User: Which surface of the target, a winged helix-turn-helix domain-containing protein from Bacillota, does this 69-residue minibinder cover? These are the starting sequences.
Target: MRTIQDILKIDDHYQLDINRQLLLKNGFSIGLSRIECRILYYLALHLGRPVPSEQIVAYVWGDESYISKQSLYVYINRVRKHLEDDPKHPKHLLTIHGFGYILALHGTAEGS
Binder: NPLLTLEEAEAGFEEWAEEAEGMTPEEAEKKFVEFLERPPSGSDEMDDLLDRYMKRAHRIKKRLKAREQ

Predicted structure:
């Protein structure tokens, strides 16, 4: 029997199983790559607060200057394909132009 | 749509690298980003491939910028 450990509950509809690299979305399990999982985890640690692109890159890849903002954008879009109902019109993983990204969820923070 | 195999992705990156020497830094970045949007997600092995090519692309783009001096 497995205990629930290292499950980050983002809200009632979204949880992240870090050890298995699974996004639990409305009861369905979606596999993430290691990098996708690290990005989503870090944004979830800062849920509701914008995170600078440089800070995301430093967390995920370390102090590597070779990661461009455009390359980060590609990975953000991959995470959106898993997370969002419509990745073309994201509601949760949003760009803060000129700054970075924010993970914002409706179910727990809509009134804030 | 199409899901890329690792072999197809590697071939595409090599083609980009060969063609990039004839591009401006801006063109090379744009085409590299466009290609990155095609590989499938969800694979650690694909992440490793992309990391190798992001490092190589960085070096190529630096060389192209220096050439514009």
């Amino acid at each position: 029997m497995r205990t629930i450990q290292d499950i980050l509950k983002i809200d009632d509809h979204y949880q992240l199983d870090i050890n298995r690299q699974l996004l639990l979305k409305n009861g369905f399990s979606i596999g993430l790559s290691r990098i996708e999982c690290r990005i989503l985890y870090y944004l979830a640690l800062h849920l509701g607060r914008p995170v600078p692109s440089e800070q995301i890159v430093a967390y995920v890849w370390g102090d590597e200057s070779y990661i461009s903002k455009q390359s980060l954008y590609v990975y953000i879009n991959r995470v959106r394909k898993h997370l969002e109902d419509d990745p073309k019109h994201p509601k949760h993983l949003l760009t803060i132009h000129g700054f970075g990204y924010i993970l914002a969820l409706h179910g727990t923070a809509e009134g804030s | 749509n199409p899901l890329l195999t690792l072999e197809e992705a590697e071939a595409g990156f090599e083609e980009w690298a060969e063609e990039a020497e004839g591009m401006t830094p801006e063109e090379a970045e744009k085409k590299f980003v466009e290609f990155l949007e095609r590989p499938p997600s969800g694979s650690d092995e694909m992440d490793d491939l992309l990391d190798r090519y992001m490092k190589r692309a960085h070096r190529i783009k630096k060389r192209l910028k220096a050439r514009e001096q």

Model: It covers a mostly polar groove made of helices and the loops beside them. On the target, Arg34, Ile35 and Ser33 lie at one end, Tyr66, Ile67 and Tyr75 form a greasy, aromatic patch, and Ser68, Gln70, Val74 and Arg78 line the rest. The binder's helix 3 lies along the first two regions through Asp44, Asp47, Asp51, Met54, Lys55 and His58. Its helix 2 reaches the remainder through Glu29, Val33 and Leu36. Every structure and every verdict on binding here is computed; none is measured.

User: Start with D47N in helix 3. Is it positive, negative or null for predicted affinity?

Model: Negative, most likely, and by a large margin, so the parent sequence stays. Asp47 hydrogen-bonds to the target's Ser33 and Tyr75 and to the backbone of Ile35, and also touches Ile35's side chain. With Asn47 the model no longer gives a trustworthy pose, so no new contacts can be read. Asn is nearly the same size but uncharged, which suggests that the negative charge matters here.

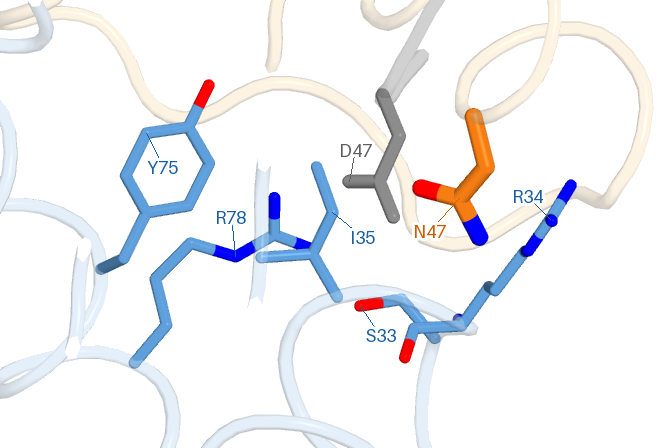
D47N beside the target's Ser33, Arg34, Ile35, Tyr75 and Arg78, with the old side chain gray, the new one orange and the target residues blue. These views use one predicted model apiece and draw its polar contacts as dashes; the text counts only contacts that most of the models share.

User: What about D44W, also in helix 3? Is that variant a predicted upgrade or a downgrade?

Model: A downgrade, and a large one; the parent sequence is kept. Asp44 forms a salt bridge with the target's Arg34 and hydrogen-bonds to that residue's backbone. The Trp44 model has no reliable placement. Trp is much bulkier and less polar, probably a poor match for this spot.

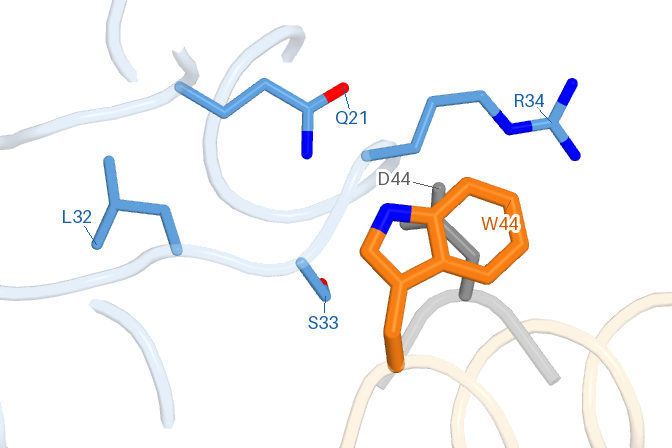
D44W near the target's Gln21, Leu32, Ser33 and Arg34.

User: Take D44A/M54F, two mutations in helix 3. Does this variant bind more tightly than the parent sequence, by prediction?

Model: No; binding is predicted to be weaker, and the parent sequence remains. Asp44 has its Arg34 contacts, while Met54 rests against the target's Tyr66 and Ile67. The variant's pose is too uncertain to show what replaces them. Ala44 cannot hydrogen-bond through its side chain, a plausible cost, but the share due to Phe54 is unknown.

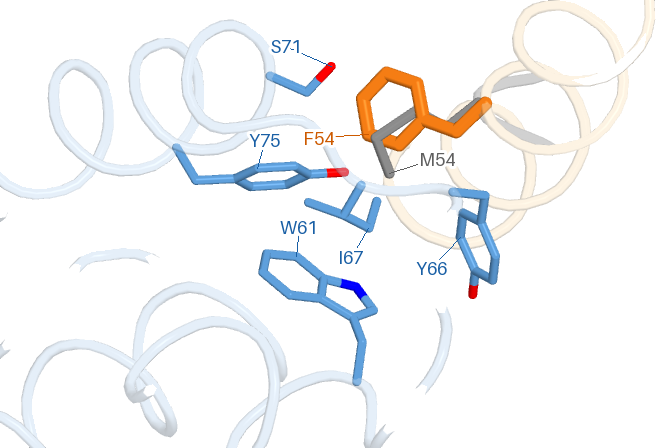
M54F near the target's Trp61, Tyr66, Ile67, Ser71 and Tyr75.

User: Does E29Y/D44Q, one mutation in helix 2 and one in helix 3, improve predicted complementarity with the target?

Model: No, binding worsens greatly in the prediction, and the parent sequence stands. Glu29 hydrogen-bonds to the target's Ser68, and Asp44 holds Arg34. Neither new side chain has a dependable position. Both are larger than the originals, so crowding is possible, but the two effects cannot be separated.

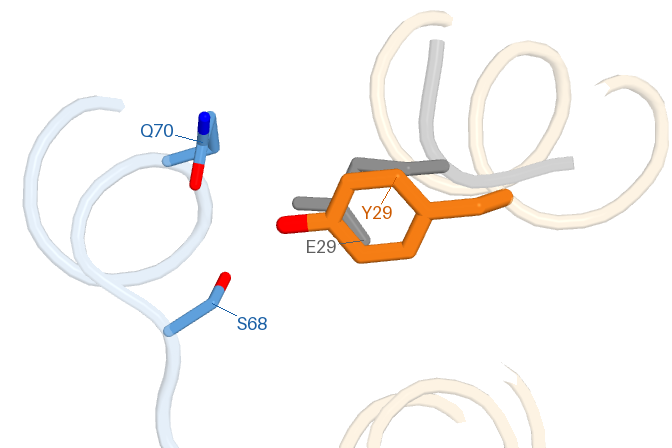
E29Y laid onto the earlier design's pose, near the target's Ser68 and Gln70.

User: Which direction does predicted affinity move with D44L/D47E?

Model: Downward, and far; neither mutation is carried forward. The parent's Asp44 and Asp47 make polar contacts with Arg34, Ser33, Tyr75 and the backbone of Ile35. The variant's model is too unsure to show their replacements. Leu44 brings no polar group to Arg34, and Glu47 keeps the charge on a longer side chain. Either change could be harmful, and the pair does not say which is.

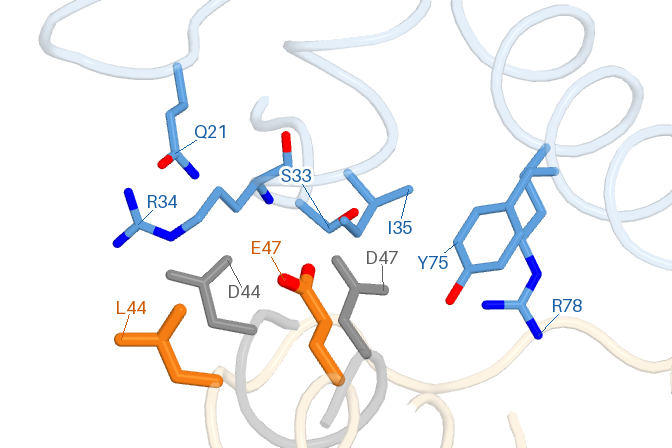
D44L and D47E laid onto the earlier design's pose, with the target's Gln21, Ser33, Arg34, Ile35, Tyr75 and Arg78.

User: Rate L36P, in helix 2, as positive, negative or null for predicted affinity.

Model: Negative, most likely, with a large loss, so Leu36 stays. It lies against the target's Val74, and its backbone hydrogen-bonds to Arg78. The Pro36 variant yields no pose worth reading. Proline is a poor fit within a helix, so damage to helix 2 itself is a likely cause.

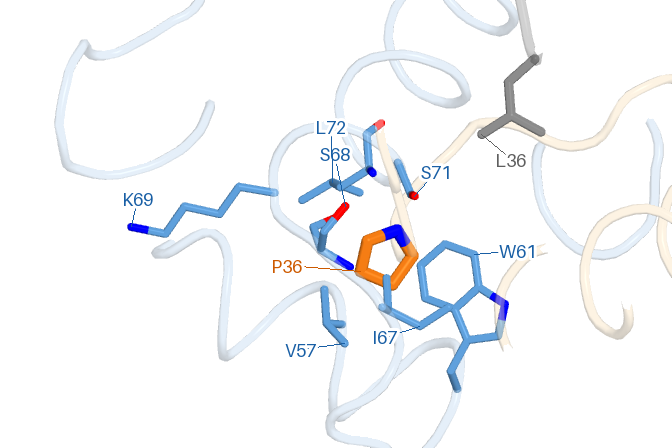
L36P laid onto the earlier design's pose, near the target's Val57, Trp61, Ile67, Ser68, Lys69, Ser71 and Leu72.

User: Is P39V/D44N, which pairs a loop mutation with one in helix 3, a predicted upgrade or a downgrade?

Model: An upgrade, and a large one; both mutations enter the parent sequence. Pro39 only grazes the target's Arg78, whereas the backbone of Val39 hydrogen-bonds to it. Asn44 gives up the salt bridge but hydrogen-bonds to Gln21 and to the backbone of Arg34, and lies against Arg34. Glu37 also comes to touch Val74. A small, polar, uncharged side chain may suit position 44, though the pair does not show how much each mutation contributes.

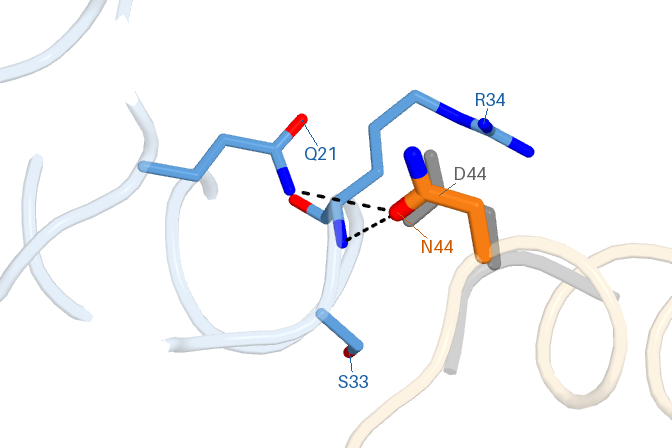
D44N near the target's Gln21, Ser33 and Arg34.

User: With those two in place, does the K55W variant, in helix 3, bind more tightly by prediction?

Model: No; binding is predicted to be weaker, and Lys55 is retained. Lys55 lies along the target's Tyr66, and so does Trp55, so that contact survives. What disappears is the packing of neighboring Asp51 on the same tyrosine. The bulk of Trp may push Asp51 aside, making an extra aromatic ring a poor trade.

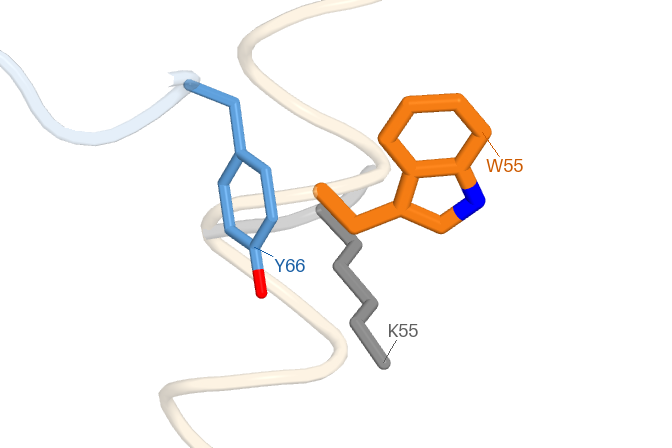
K55W beside the target's Tyr66.

User: Does E37A, near the end of helix 2, improve predicted complementarity?

Model: Yes, binding improves in the prediction, and Ala37 joins the parent sequence. Both Glu37 and Ala37 touch the target's Val74. The likely gain is that a small nonpolar side chain suits a valine better than a charged one does.

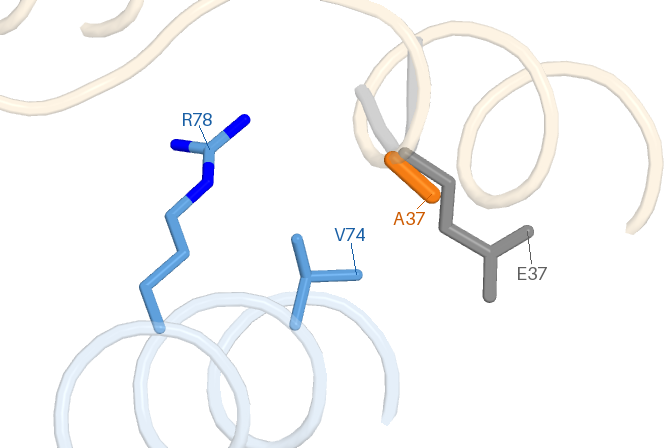
E37A near the target's Val74 and Arg78.

User: Which direction does predicted affinity move with A9V/Y53F, in helices 1 and 3?

Model: Upward, and both mutations are carried forward. Yet neither position has a lasting contact with the target before or after the change, so the contacts do not explain the gain. An effect within the binder is possible, but nothing here shows it or divides the credit.

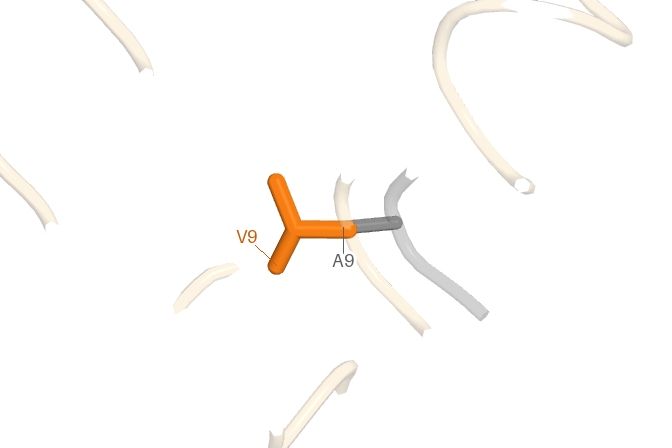
A9V in the binder's helix 1, with no target residue close enough to be drawn.

User: Now L4T/S41G, both in loops. Positive, negative or null for predicted affinity?

Model: Null, most likely, so the parent sequence is unchanged. Leu4 and Thr4 are both away from the target. Ser41 hydrogen-bonds to the target's Glu36 and His82, while Gly41 merely brushes Glu36 and Arg78. Gly has no side chain to make those bonds, so they may be worth little here.

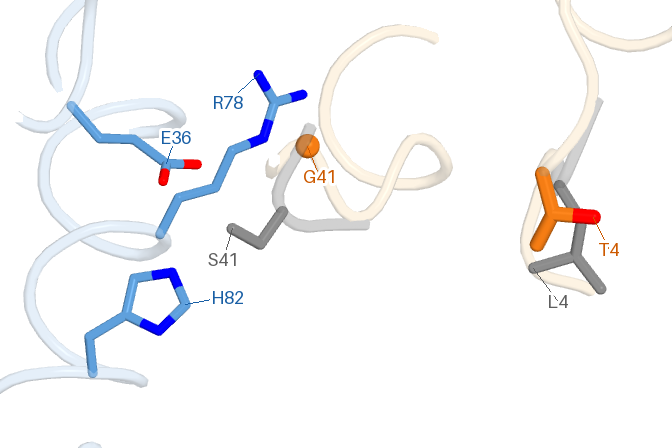
L4T and S41G, with the target's Glu36, Arg78 and His82.

User: Is G12A/S41G, with its first mutation in helix 1, a predicted upgrade or a downgrade?

Model: Neither; it is a sideways move, and the parent sequence stays. Position 12 has no steady contact with the target as Gly or Ala. Gly41 again loses the hydrogen bonds to Glu36 and His82, with no visible penalty for the pair.

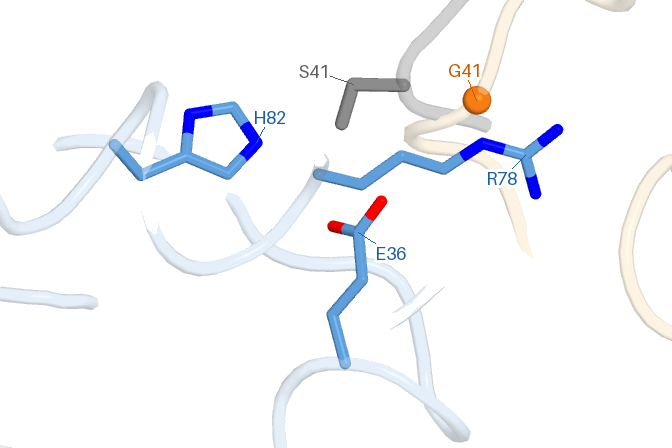
S41G near the target's Glu36, Arg78 and His82, from the variant that also carries G12A.

User: Does the E19A variant, changed in helix 1, bind more tightly by prediction?

Model: No, binding is essentially unchanged in the prediction, and Glu19 is kept. Neither Glu19 nor Ala19 steadily touches the target, so losing this charge probably matters little to the interface.

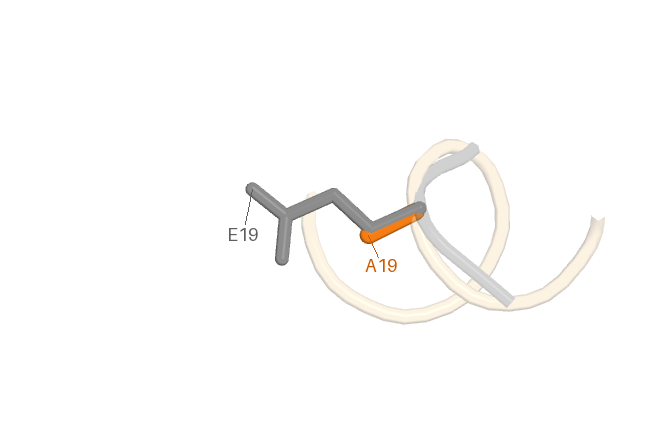
E19A in the binder's helix 1, with no target residue close enough to be drawn.

User: Does E29P/V33Q, both in helix 2, improve predicted complementarity?

Model: No, binding worsens by a large margin in the prediction; the parent sequence holds. Glu29's hydrogen bond to the target's Ser68 goes, leaving Pro29 with a faint touch on Gln70. Gln33 still lies against Gln70, as Val33 does, and Ser41 now packs on Arg78. Pro29 cannot replace the lost side-chain hydrogen bond, a likely part of the cost, but Gln33 may share the blame.

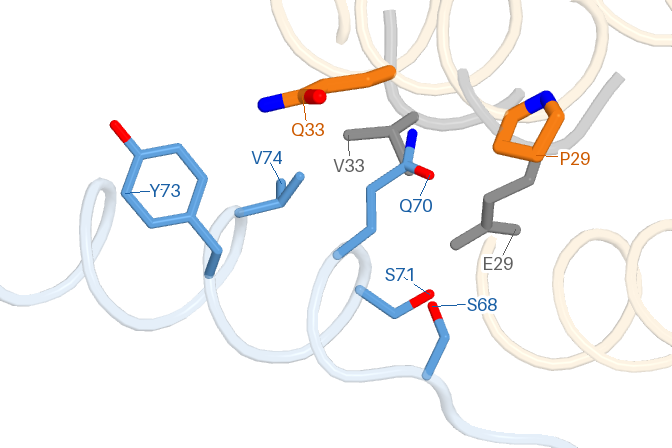
E29P and V33Q near the target's Ser68, Gln70, Ser71, Tyr73 and Val74.

User: Which direction does predicted affinity move with L4T/K62Q, in a loop and in helix 3?

Model: Nowhere; it stays put, and neither mutation is adopted. Both positions lack steady contact with the target before and after, which fits a change in polarity and charge that the interface hardly feels.

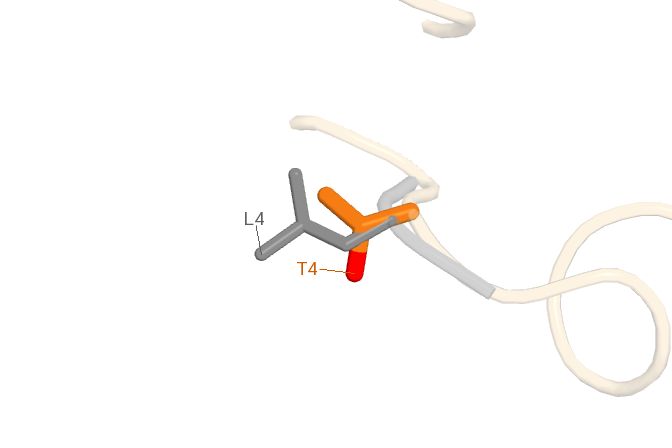
L4T in the binder's loop, with no target residue close enough to be drawn.

User: Rate E18K/S41G, the first in helix 1, for predicted affinity: positive, negative or null?

Model: Null, most likely, and the parent sequence remains. Position 18 stays clear of the target even as its charge reverses. At position 41, the hydrogen bonds to Glu36 and His82 again give way to a light touch on Glu36 and Arg78.

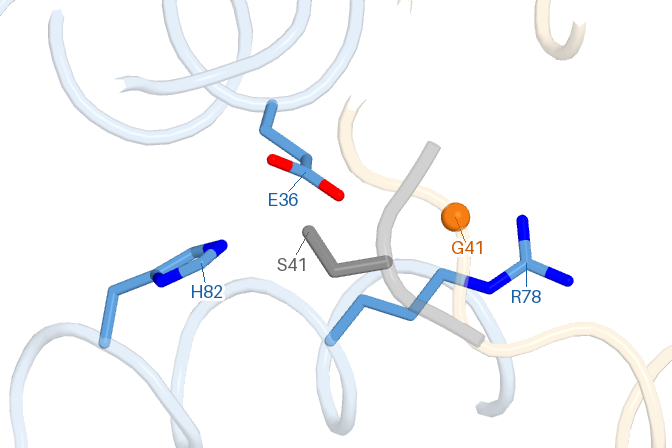
S41G near the target's Glu36, Arg78 and His82, from the variant that also carries E18K.

User: And E7A/S41G, again pairing helix 1 with the loop: a predicted upgrade or a downgrade?

Model: Neither, so nothing is carried forward. Residue 7 makes no steady contact with the target as Glu or Ala, and Gly41 drops the same two hydrogen bonds. The simplest reading is that both positions tolerate a smaller side chain.

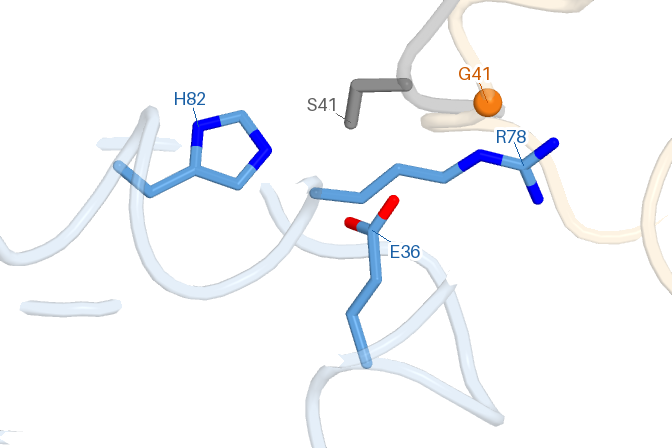
S41G near the target's Glu36, Arg78 and His82, from the variant that also carries E7A.

User: Does the E29D/V33I variant, in helix 2, bind more tightly than the parent sequence by prediction?

Model: No; binding is predicted to be weaker, and the parent sequence stays. Asp29 has no steady contact, so the hydrogen bond to the target's Ser68 is lost. Ile33 keeps Gln70 and adds Ser71. Asp has the same charge as Glu but is shorter, so it may not reach; the added contact evidently does not make up the difference.

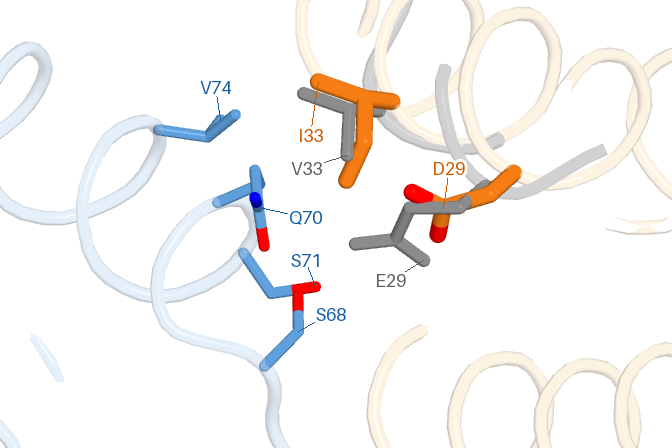
E29D and V33I near the target's Ser68, Gln70, Ser71 and Val74.

User: Which sequence is the overall best, then?

Model: It is the parent sequence that carries P39V, D44N, E37A, A9V and Y53F, with a large predicted gain over the start.
Best design: NPLLTLEEVEAGFEEWAEEAEGMTPEEAEKKFVEFLARVPSGSNEMDDLLDRFMKRAHRIKKRLKAREQ

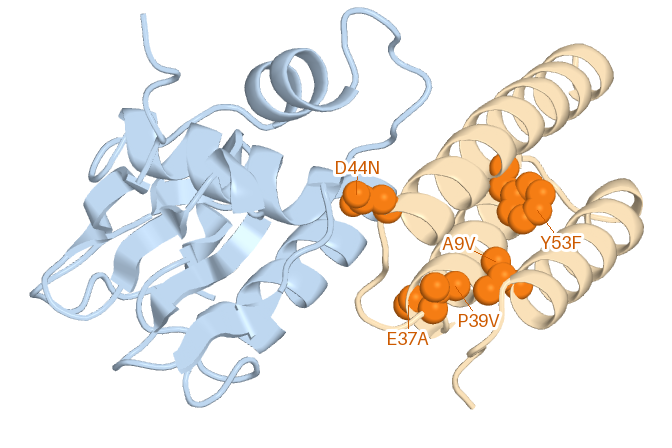
The whole final complex, with the target pale blue, the binder pale orange and the side chains that differ from the start shown as orange spheres.

User: What does this target want from a binder?

Model: The predictions favor a polar end and a greasier middle. Near the target's Arg34, Ser33 and Ile35, they favor Asp at 47, where Asn alone is costly and Glu fails alongside D44L. Asp48 adds a salt bridge to Arg34 in the final model. Position 44 seems to want a small polar side chain: Asn arrives in a gain shared with P39V, Trp alone is costly, and Ala, Gln and Leu appear only in losing pairs.

Around Tyr66, Ile67 and Tyr75, the binder offers Asp51, Met54, Lys55 and His58; Trp at 55 is best avoided. In helix 2, Leu36 covers Val74 and Ser71, and proline there is harmful. Ala37 suits Val74 better than Glu does. Glu29 looks worth keeping for Ser68, since Tyr, Pro and Asp all accompany losses, though never alone. Val33 is similarly best left in place, with the same doubt.

Ser41 appears replaceable by Gly despite its hydrogen bonds, and positions 4, 7, 12, 18, 19 and 62 have little predicted influence in the changes tried. A9V/Y53F is a reminder that a predicted gain can come without any new contact to explain it.